User: The target is a bacterial peptidyl-prolyl cis-trans isomerase: MKSILIGLLALVSWNALAQRVRLETDAGSIVLDLYAHKAPGTVANFLRYVDEKRYDGSRFYRVVRMDNQVGSPVKIEVIQGGLQDDTTRQLLPIPQETTQKTGLKHVNGTLSLARGKPDSGSSEFFICINDQPELDFGGKRNPDGQGFAAFGRVVEGMDVVRRIQQGKTGSDAASAQLLQTPIVIRSVRRVQ

The starting design is a 64-residue minibinder: DLAEELRELFEEFEENPDDEEAAESQLKKLVKAFASSDDTSPESFEAFLAAYDPIYKRLRLVRR

This is the structural model for those sequences.
């Protein structure tokens, strides 16, 4: 019994524990490595959305560029995706695994969990364009100083990420960061 | 060893499975134990998931 179970776990291999996923989007494919050992709770949460297909038909809907953050004293560059207004597929929020606890940093291509207050992250995620140190623990982007929970990185498709960031946004203040044509995420799947 | 520690944390959860504060505490302890270990074996990650998922699912039910 134990030997058979251990053998099955070994077949799941280190590649599965590295946890790589592919996003198939209308703008192209993005491949992400997830840091299961560094941010295990955040990775488990994200994989629950993936395995239950909760991101199928979701969107990249918000892009943050240097030219569309009027009134923000601390500038960042990200694209953000997830369920947006579809709370029916949203799961419980999880405790935040800060970059102080994990040793990770927000650098170019970092995958991170969006949130309102600390410990409120759930379905929404973002990808950094260029280094974003103000999103780390102690950074100035959020007044609470807790930063965001980095949990992975782009390994293929950073050109797709940059193309999504350049998408046309709305013309008034309320829509300045919202894509006029959100990019559909057709599927998110584990990669063999 | 990590697998024993994860099992003990899950057993502590099972002593009081409907207590929301205890369930949240156990999730945080599980994450800390796994993240602070050098053991990245498939067995240890499977043990982590086996403990994490039932507590998370029970927490959803309690918060209804």
């Amino acid at each position: 019994m134990k030997s058979i179970l251990i053998g099955l776990l070994a077949l799941v291999s280190w590649n599965a524990l590295a946890q790589r996923v592919r996003l198939e989007t209308d703008a192209g494919s993005i491949v992400l490595d997830l840091y299961a050992h560094k941010a295990p709770g955040t990775v488990a949460n994200f994989l629950r959305y993936v395995d239950e297909k909760r991101y199928d038909g979701s969107r990249f809907y918000r892009v943050v560029r240097m030219d569309n953050q009027v009134g923000s004293p601390v500038k960042i560059e990200v694209i953000q995706g997830g369920l947006q207004d579809d709370t029916t597929r949203q799961l419980l929020p999880i405790p935040q695994e800060t970059t102080q606890k994990t040793g990770l940093k927000h650098v170019n291509g970092t995958l991170s969990l969006a949130r309102g207050k600390p410990d409120s992250g759930s379905s929404e995620f973002f990808i950094c364009i260029n280094d974003q140190p103000e999103l780390d623990f102690g950074g100035k982007r959020n007044p609470d100083g807790q930063g965001f929970a980095a949990f992975g990185r782009v390994v293929e498709g950073m050109d797709v990420v940059r193309r999504i960031q350049q998408g046309k946004t709305g013309s008034d203040a309320a829509s300045a960061q919202l894509l006029q044509t959100p990019i559909v995420i057709r599927s998110v799947r584990r990669v063999q | 060893d990590l697998a024993e520690e994860l099992r003990e944390l899950f057993e502590e959860f099972e002593e009081n499975p409907d207590d929301e504060e205890a369930a949240e505490s156990q999730l945080k302890k599980l994450v800390k134990a796994f993240a602070s270990s050098d053991d990245t074996s498939p067995e240890s990650f499977e043990a982590f998931l086996a403990a994490y998922d039932p507590i998370y699912k029970r927490l959803r039910l309690v918060r209804r």

What is the site like?

Reply: The target offers a helical stretch with nonpolar P40, V43, A44 and L47 and polar N45 and R48. Loops contribute Q19, A36, H37 and L92, and a strand supplies R190. Every structure and binding outcome here comes from computation rather than experiment.

User: The first step makes F34Y in the binder's helix 2, with Y52I, L59V and R63W in helix 3. What happens?

Reply: The combination is inferior by the score, so the starting design remains the parent, the best so far on which each step builds. Neither sequence can be placed reliably on the target, so contacts cannot explain the difference.

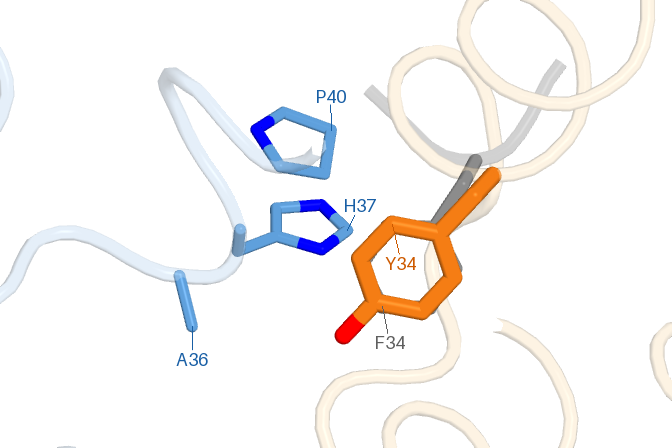
Binder F34Y is shown with target A36, H37 and P40, the old side chain in gray, the new in orange and the target residues in blue. These views use one predicted model apiece and draw its polar contacts as dashes; the text follows the consensus of the predictions, so the two can differ.

User: What about K57D in helix 3?

Reply: Predicted affinity rises sharply, and this becomes the parent. The binder now takes a definite position, with D57 forming a salt bridge to target R48. Reversing the charge plausibly turns repulsion from that arginine into attraction.

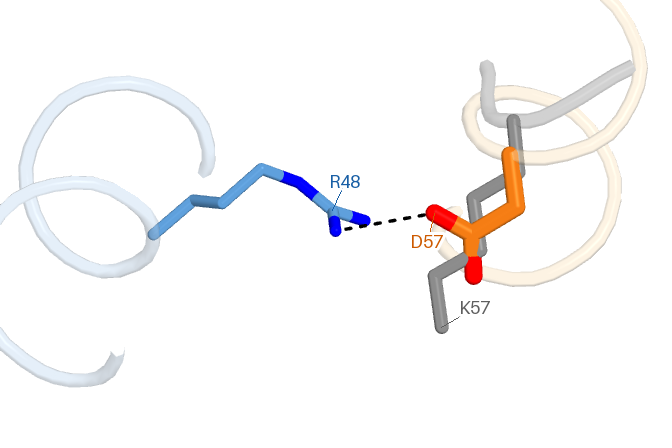
Binder K57D is shown with target R48.

User: And F34E and A35T in helix 2, plus F45L and L59V in helix 3?

Reply: They are expected to hurt badly and are dropped. In the parent, F34 rests against target H37 and P40, A35 against P40, and L59 against L92, while F45 nestles among target Q19, A36, P40, V43 and L47. The variant has no dependable placement. Shrinking or adding polarity to these side chains may undo the packing, though no single substitution can be blamed.

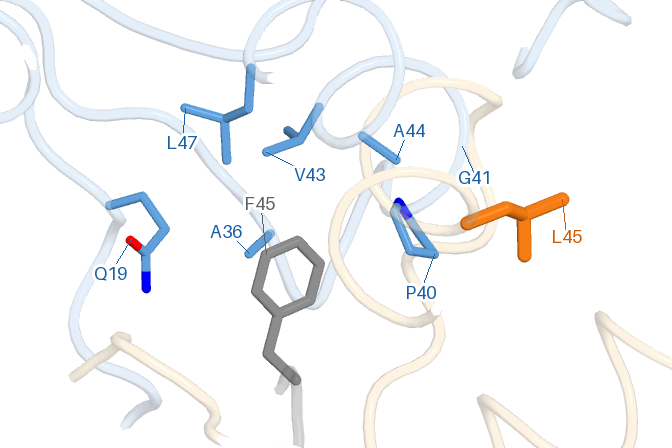
Binder F45L is overlaid on the parent's pose, among target Q19, A36, P40, V43 and L47.

User: How does D53W in helix 3 fare?

Reply: It is predicted to be advantageous and is carried forward. D53 has a salt bridge to target R48, whereas W53 lies against target A44 and R48. The gain comes despite losing that bridge, along with the packing of binder Y56 on target R48 and binder R60 on target L91.

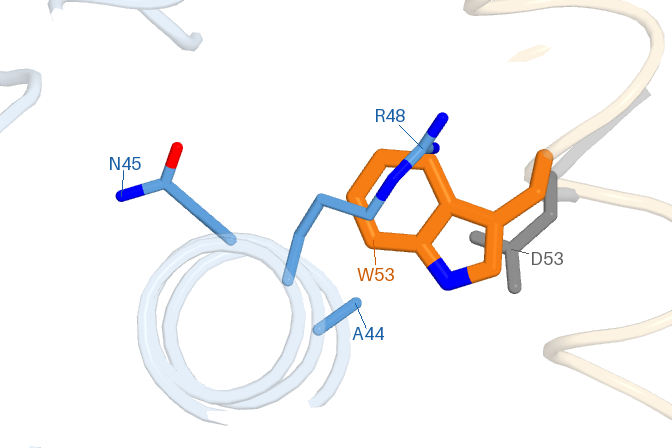
Binder D53W appears with target A44, N45 and R48.

User: What if that tryptophan becomes serine, W53S?

Reply: Predicted affinity hardly moves, and the parent keeps W53. Serine gives up target A44 and only grazes R48, while binder Y56 regains its contact with that arginine. This suggests the previous gain owes more to removing aspartate than to adding a large ring.

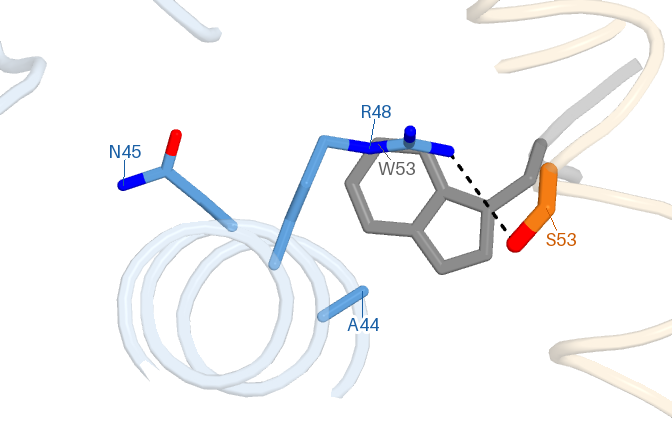
Binder W53S appears with target A44, N45 and R48.

User: What do F34M, T40M, F45P and R60F do together?

Reply: They are predicted to be severely damaging, so the parent stays. No credible arrangement replaces the old one, where F34 and loop residue T40 touch target H37, R60 touches target L92, and F45 fills its patch. Proline removes the ring at 45 and could distort helix 3, but its share is not isolated.

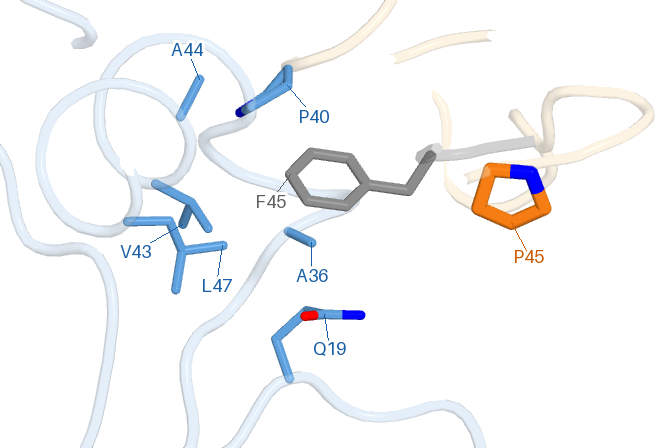
Binder F45P is overlaid on the parent's pose, among target Q19, A36, P40, V43 and L47.

User: What do F34V, T40E, P42D and R60A do together?

Reply: This set is superior by the score and becomes the parent. V34 retains the packing on target H37 and P40. E40 still touches H37, and both it and binder S41 gain backbone hydrogen bonds to that histidine. Position 42, early in helix 3, shifts from target L17 to A18, while binder K28 loses target P95. A60 keeps the contact with target L92 and removes a positive charge near target R54. Less repulsion and a better anchored loop may both contribute.

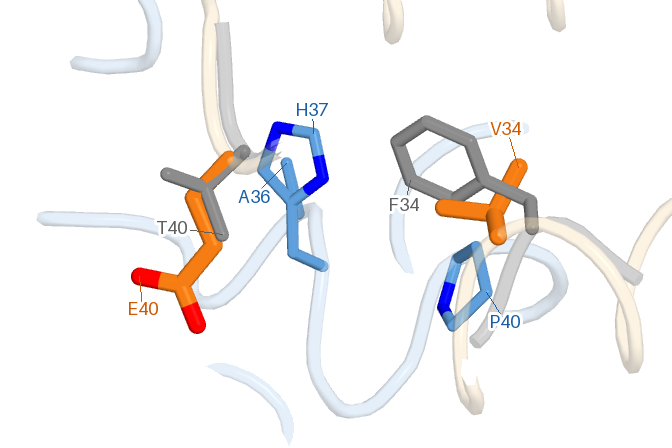
Binder F34V and T40E are shown with target A36, H37 and P40.

User: Then D42F?

Reply: Predicted affinity falls steeply, so D42 stays. Aspartate sits against target A18, but phenylalanine finds no lasting partner. Binder A35 loses target P40, F45 loses target V43, and S41 loses its bond to target H37, although binder V31 picks up target E97. The bulky ring seems to shift the binder out of its seat.

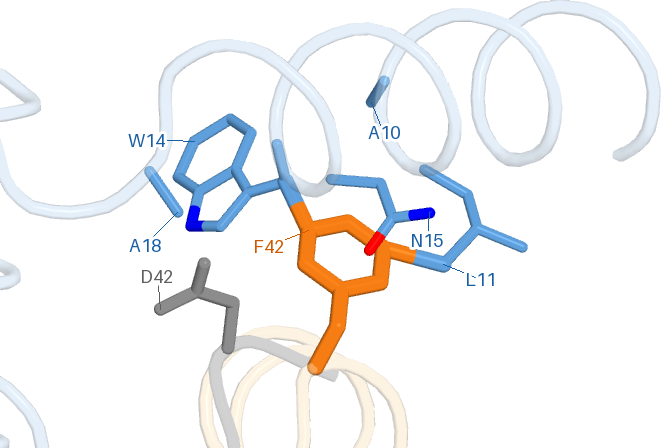
Binder D42F is shown near target W14, N15 and A18, with the parent overlaid on the new pose.

User: How about E8R in helix 1, A35M in helix 2, and Y52A and Y56Q in helix 3?

Reply: That variant is far inferior by the score and is set aside. Position 8 has no stable target contact either way, and M35 keeps target P40 while adding K101. Trimming Y52 removes its contact with target A44. Y56 leans on target L92 and hydrogen-bonds to its backbone, whereas Q56 bonds to target R48 instead. Binder F48 gains target A44, but W53 loses target A44 and N45, and S41 its bond to target H37. The missing tyrosines are plausible causes, though unproven.

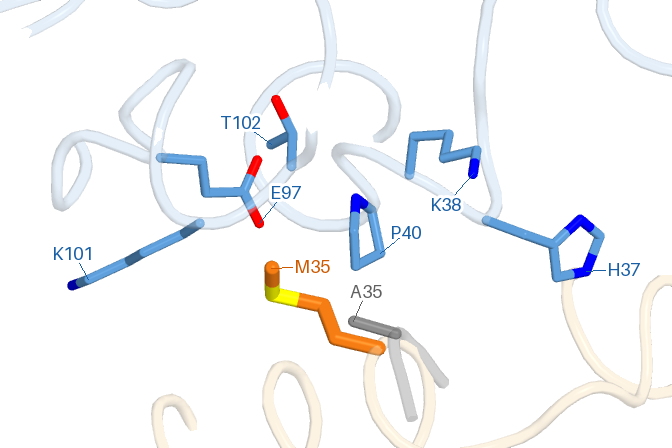
Binder A35M is drawn with target P40, K101 and T102.

User: And Y56F alone?

Reply: It is expected to hurt greatly, and Y56 is retained. Phenylalanine lacks only the hydroxyl, yet the binder no longer settles convincingly on the target. The hydrogen bond to the backbone of target L92 therefore looks like an anchor that ring packing cannot replace.

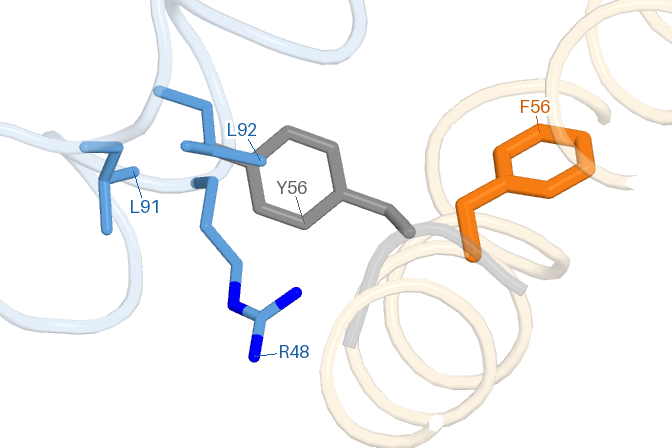
Binder Y56F is overlaid on the parent's pose, beside target R48, L91 and L92.

User: What does W53D do in this parent?

Reply: Predicted affinity falls a long way, so W53 remains. Tryptophan covers target A44, N45 and R48. Aspartate engages only R48, through packing, a salt bridge and a backbone hydrogen bond, and binder Y56 also meets that arginine. These contacts alone do not explain the drop. Since serine is tolerated in the earlier parent, the cost may lie in partly burying a second negative charge near binder D57.

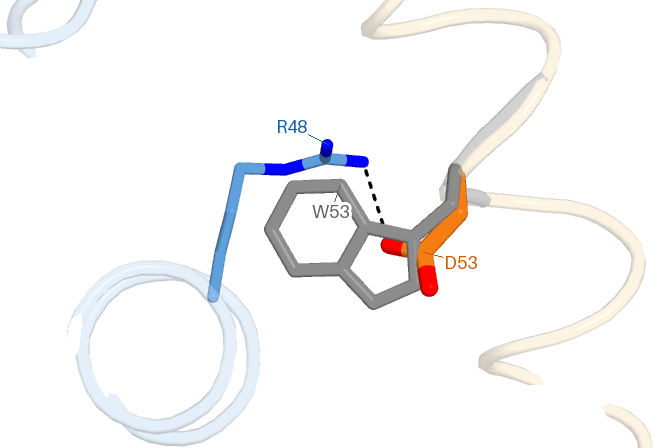
Binder W53D is shown with target R48, with the parent overlaid on the new pose.

User: What comes of D39Y in the loop, with F45L, E46H and L49M in helix 3?

Reply: The group is predicted to be highly damaging and is not kept. The parent's D39 has a backbone hydrogen bond to target H37, F45 fills its patch, E46 pairs with target R190, and L49 touches target A44. The variant's position is uncertain. Each set that alters F45 has lost its placement, which hints that the ring matters, but other substitutions always accompany it.

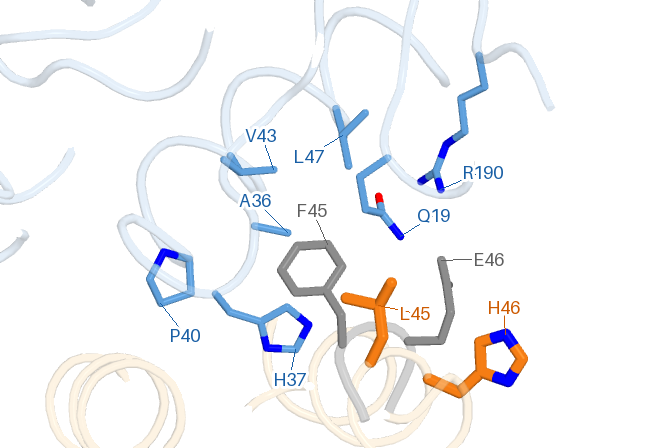
Binder F45L and E46H are overlaid on the parent's pose, with target Q19, P40, V43, L47 and R190.

User: What about A35M by itself?

Reply: It is predicted to be tolerated, with no real gain, so A35 stays. Methionine keeps target P40 and reaches K101 and T102. Binder S44 gains a hydrogen bond to target H37 as E40 loses its own. The earlier loss involving A35M thus probably stems from its companions.

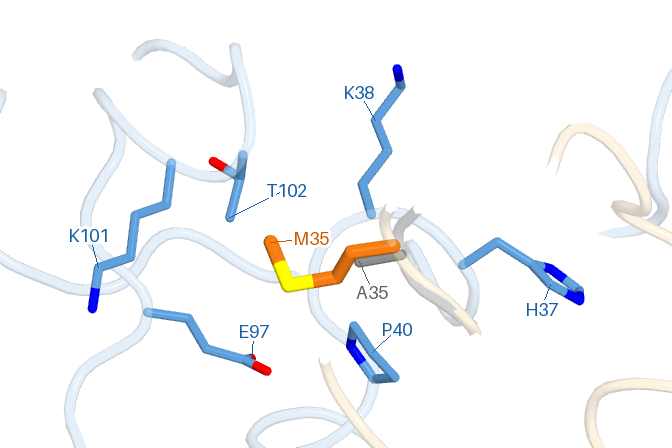
Binder A35M appears with target H37, P40, K101 and T102.

User: And E46T?

Reply: This substitution is expected to hurt, and the parent keeps E46. The short, neutral threonine loses the salt bridge to target R190 and finds no steady replacement, which likely explains the decline. Meanwhile, binder W53 trades target A44 and N45 for L47, and D42 gains target N15.

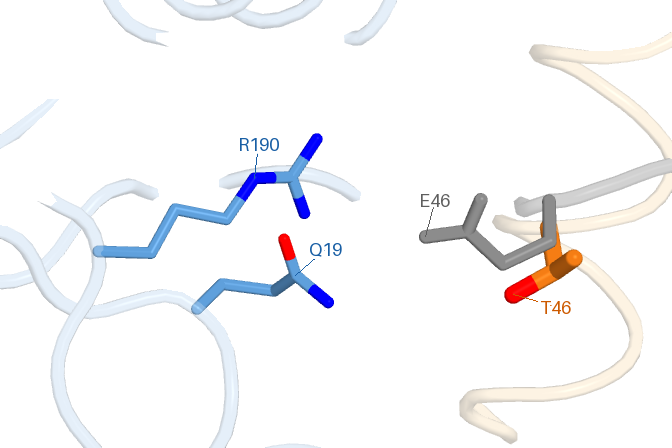
Binder E46T is shown with target Q19 and R190.

User: What does E40T do in the loop?

Reply: The two are about level by the score, so E40 stays. Both residues touch target H37 and make a backbone hydrogen bond to it, which needs no particular side-chain charge. T40E therefore seems to contribute little to the earlier joint gain.

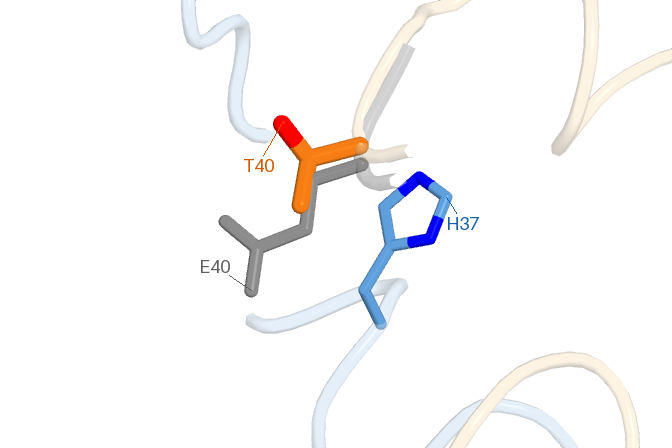
Binder E40T is shown with target H37.

User: Which design is best overall?

Reply: The one carrying F34V, T40E, P42D, D53W, K57D and R60A is far superior to the start by the score, with a confidently modelled interface: DLAEELRELFEEFEENPDDEEAAESQLKKLVKAVASSDDESDESFEAFLAAYWPIYDRLALVRR

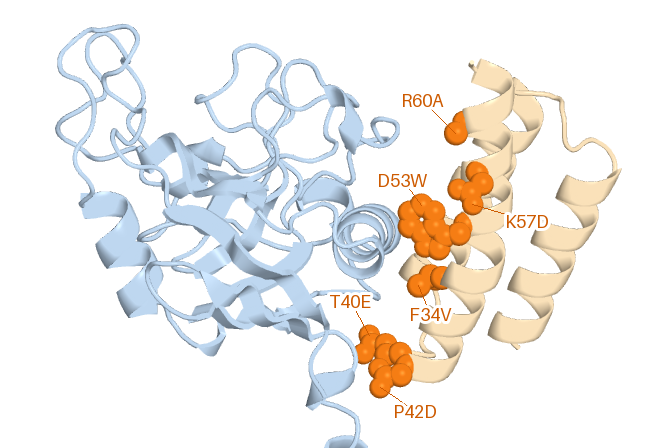
The whole complex shows the target in pale blue, the binder in pale orange and the side chains that differ from the start as orange spheres.

User: What does this target want from a binder?

Reply: The predictions favor a helix 3 with acidic side chains at 57 and 46, facing target R48 and R190, and tyrosine at 56 to bond with the backbone of target L92. Single substitutions support all three. Less directly, they favor phenylalanine at 45 against target P40, V43 and L47, hydrophobic L49 and Y52 over target A44, nonpolar residues at 34 and 35 against target P40, and L59 and A60 against target L92. The binder's loop at 39 to 41 holds target H37 through backbone hydrogen bonds.

In the models, binder position 53 accepts tryptophan or serine, 35 alanine or methionine, and 40 glutamate or threonine. The predictions favor avoiding lysine at 57, aspartate at 53, a bulky ring at 42, and loss of either the charge at 46 or the hydroxyl at 56.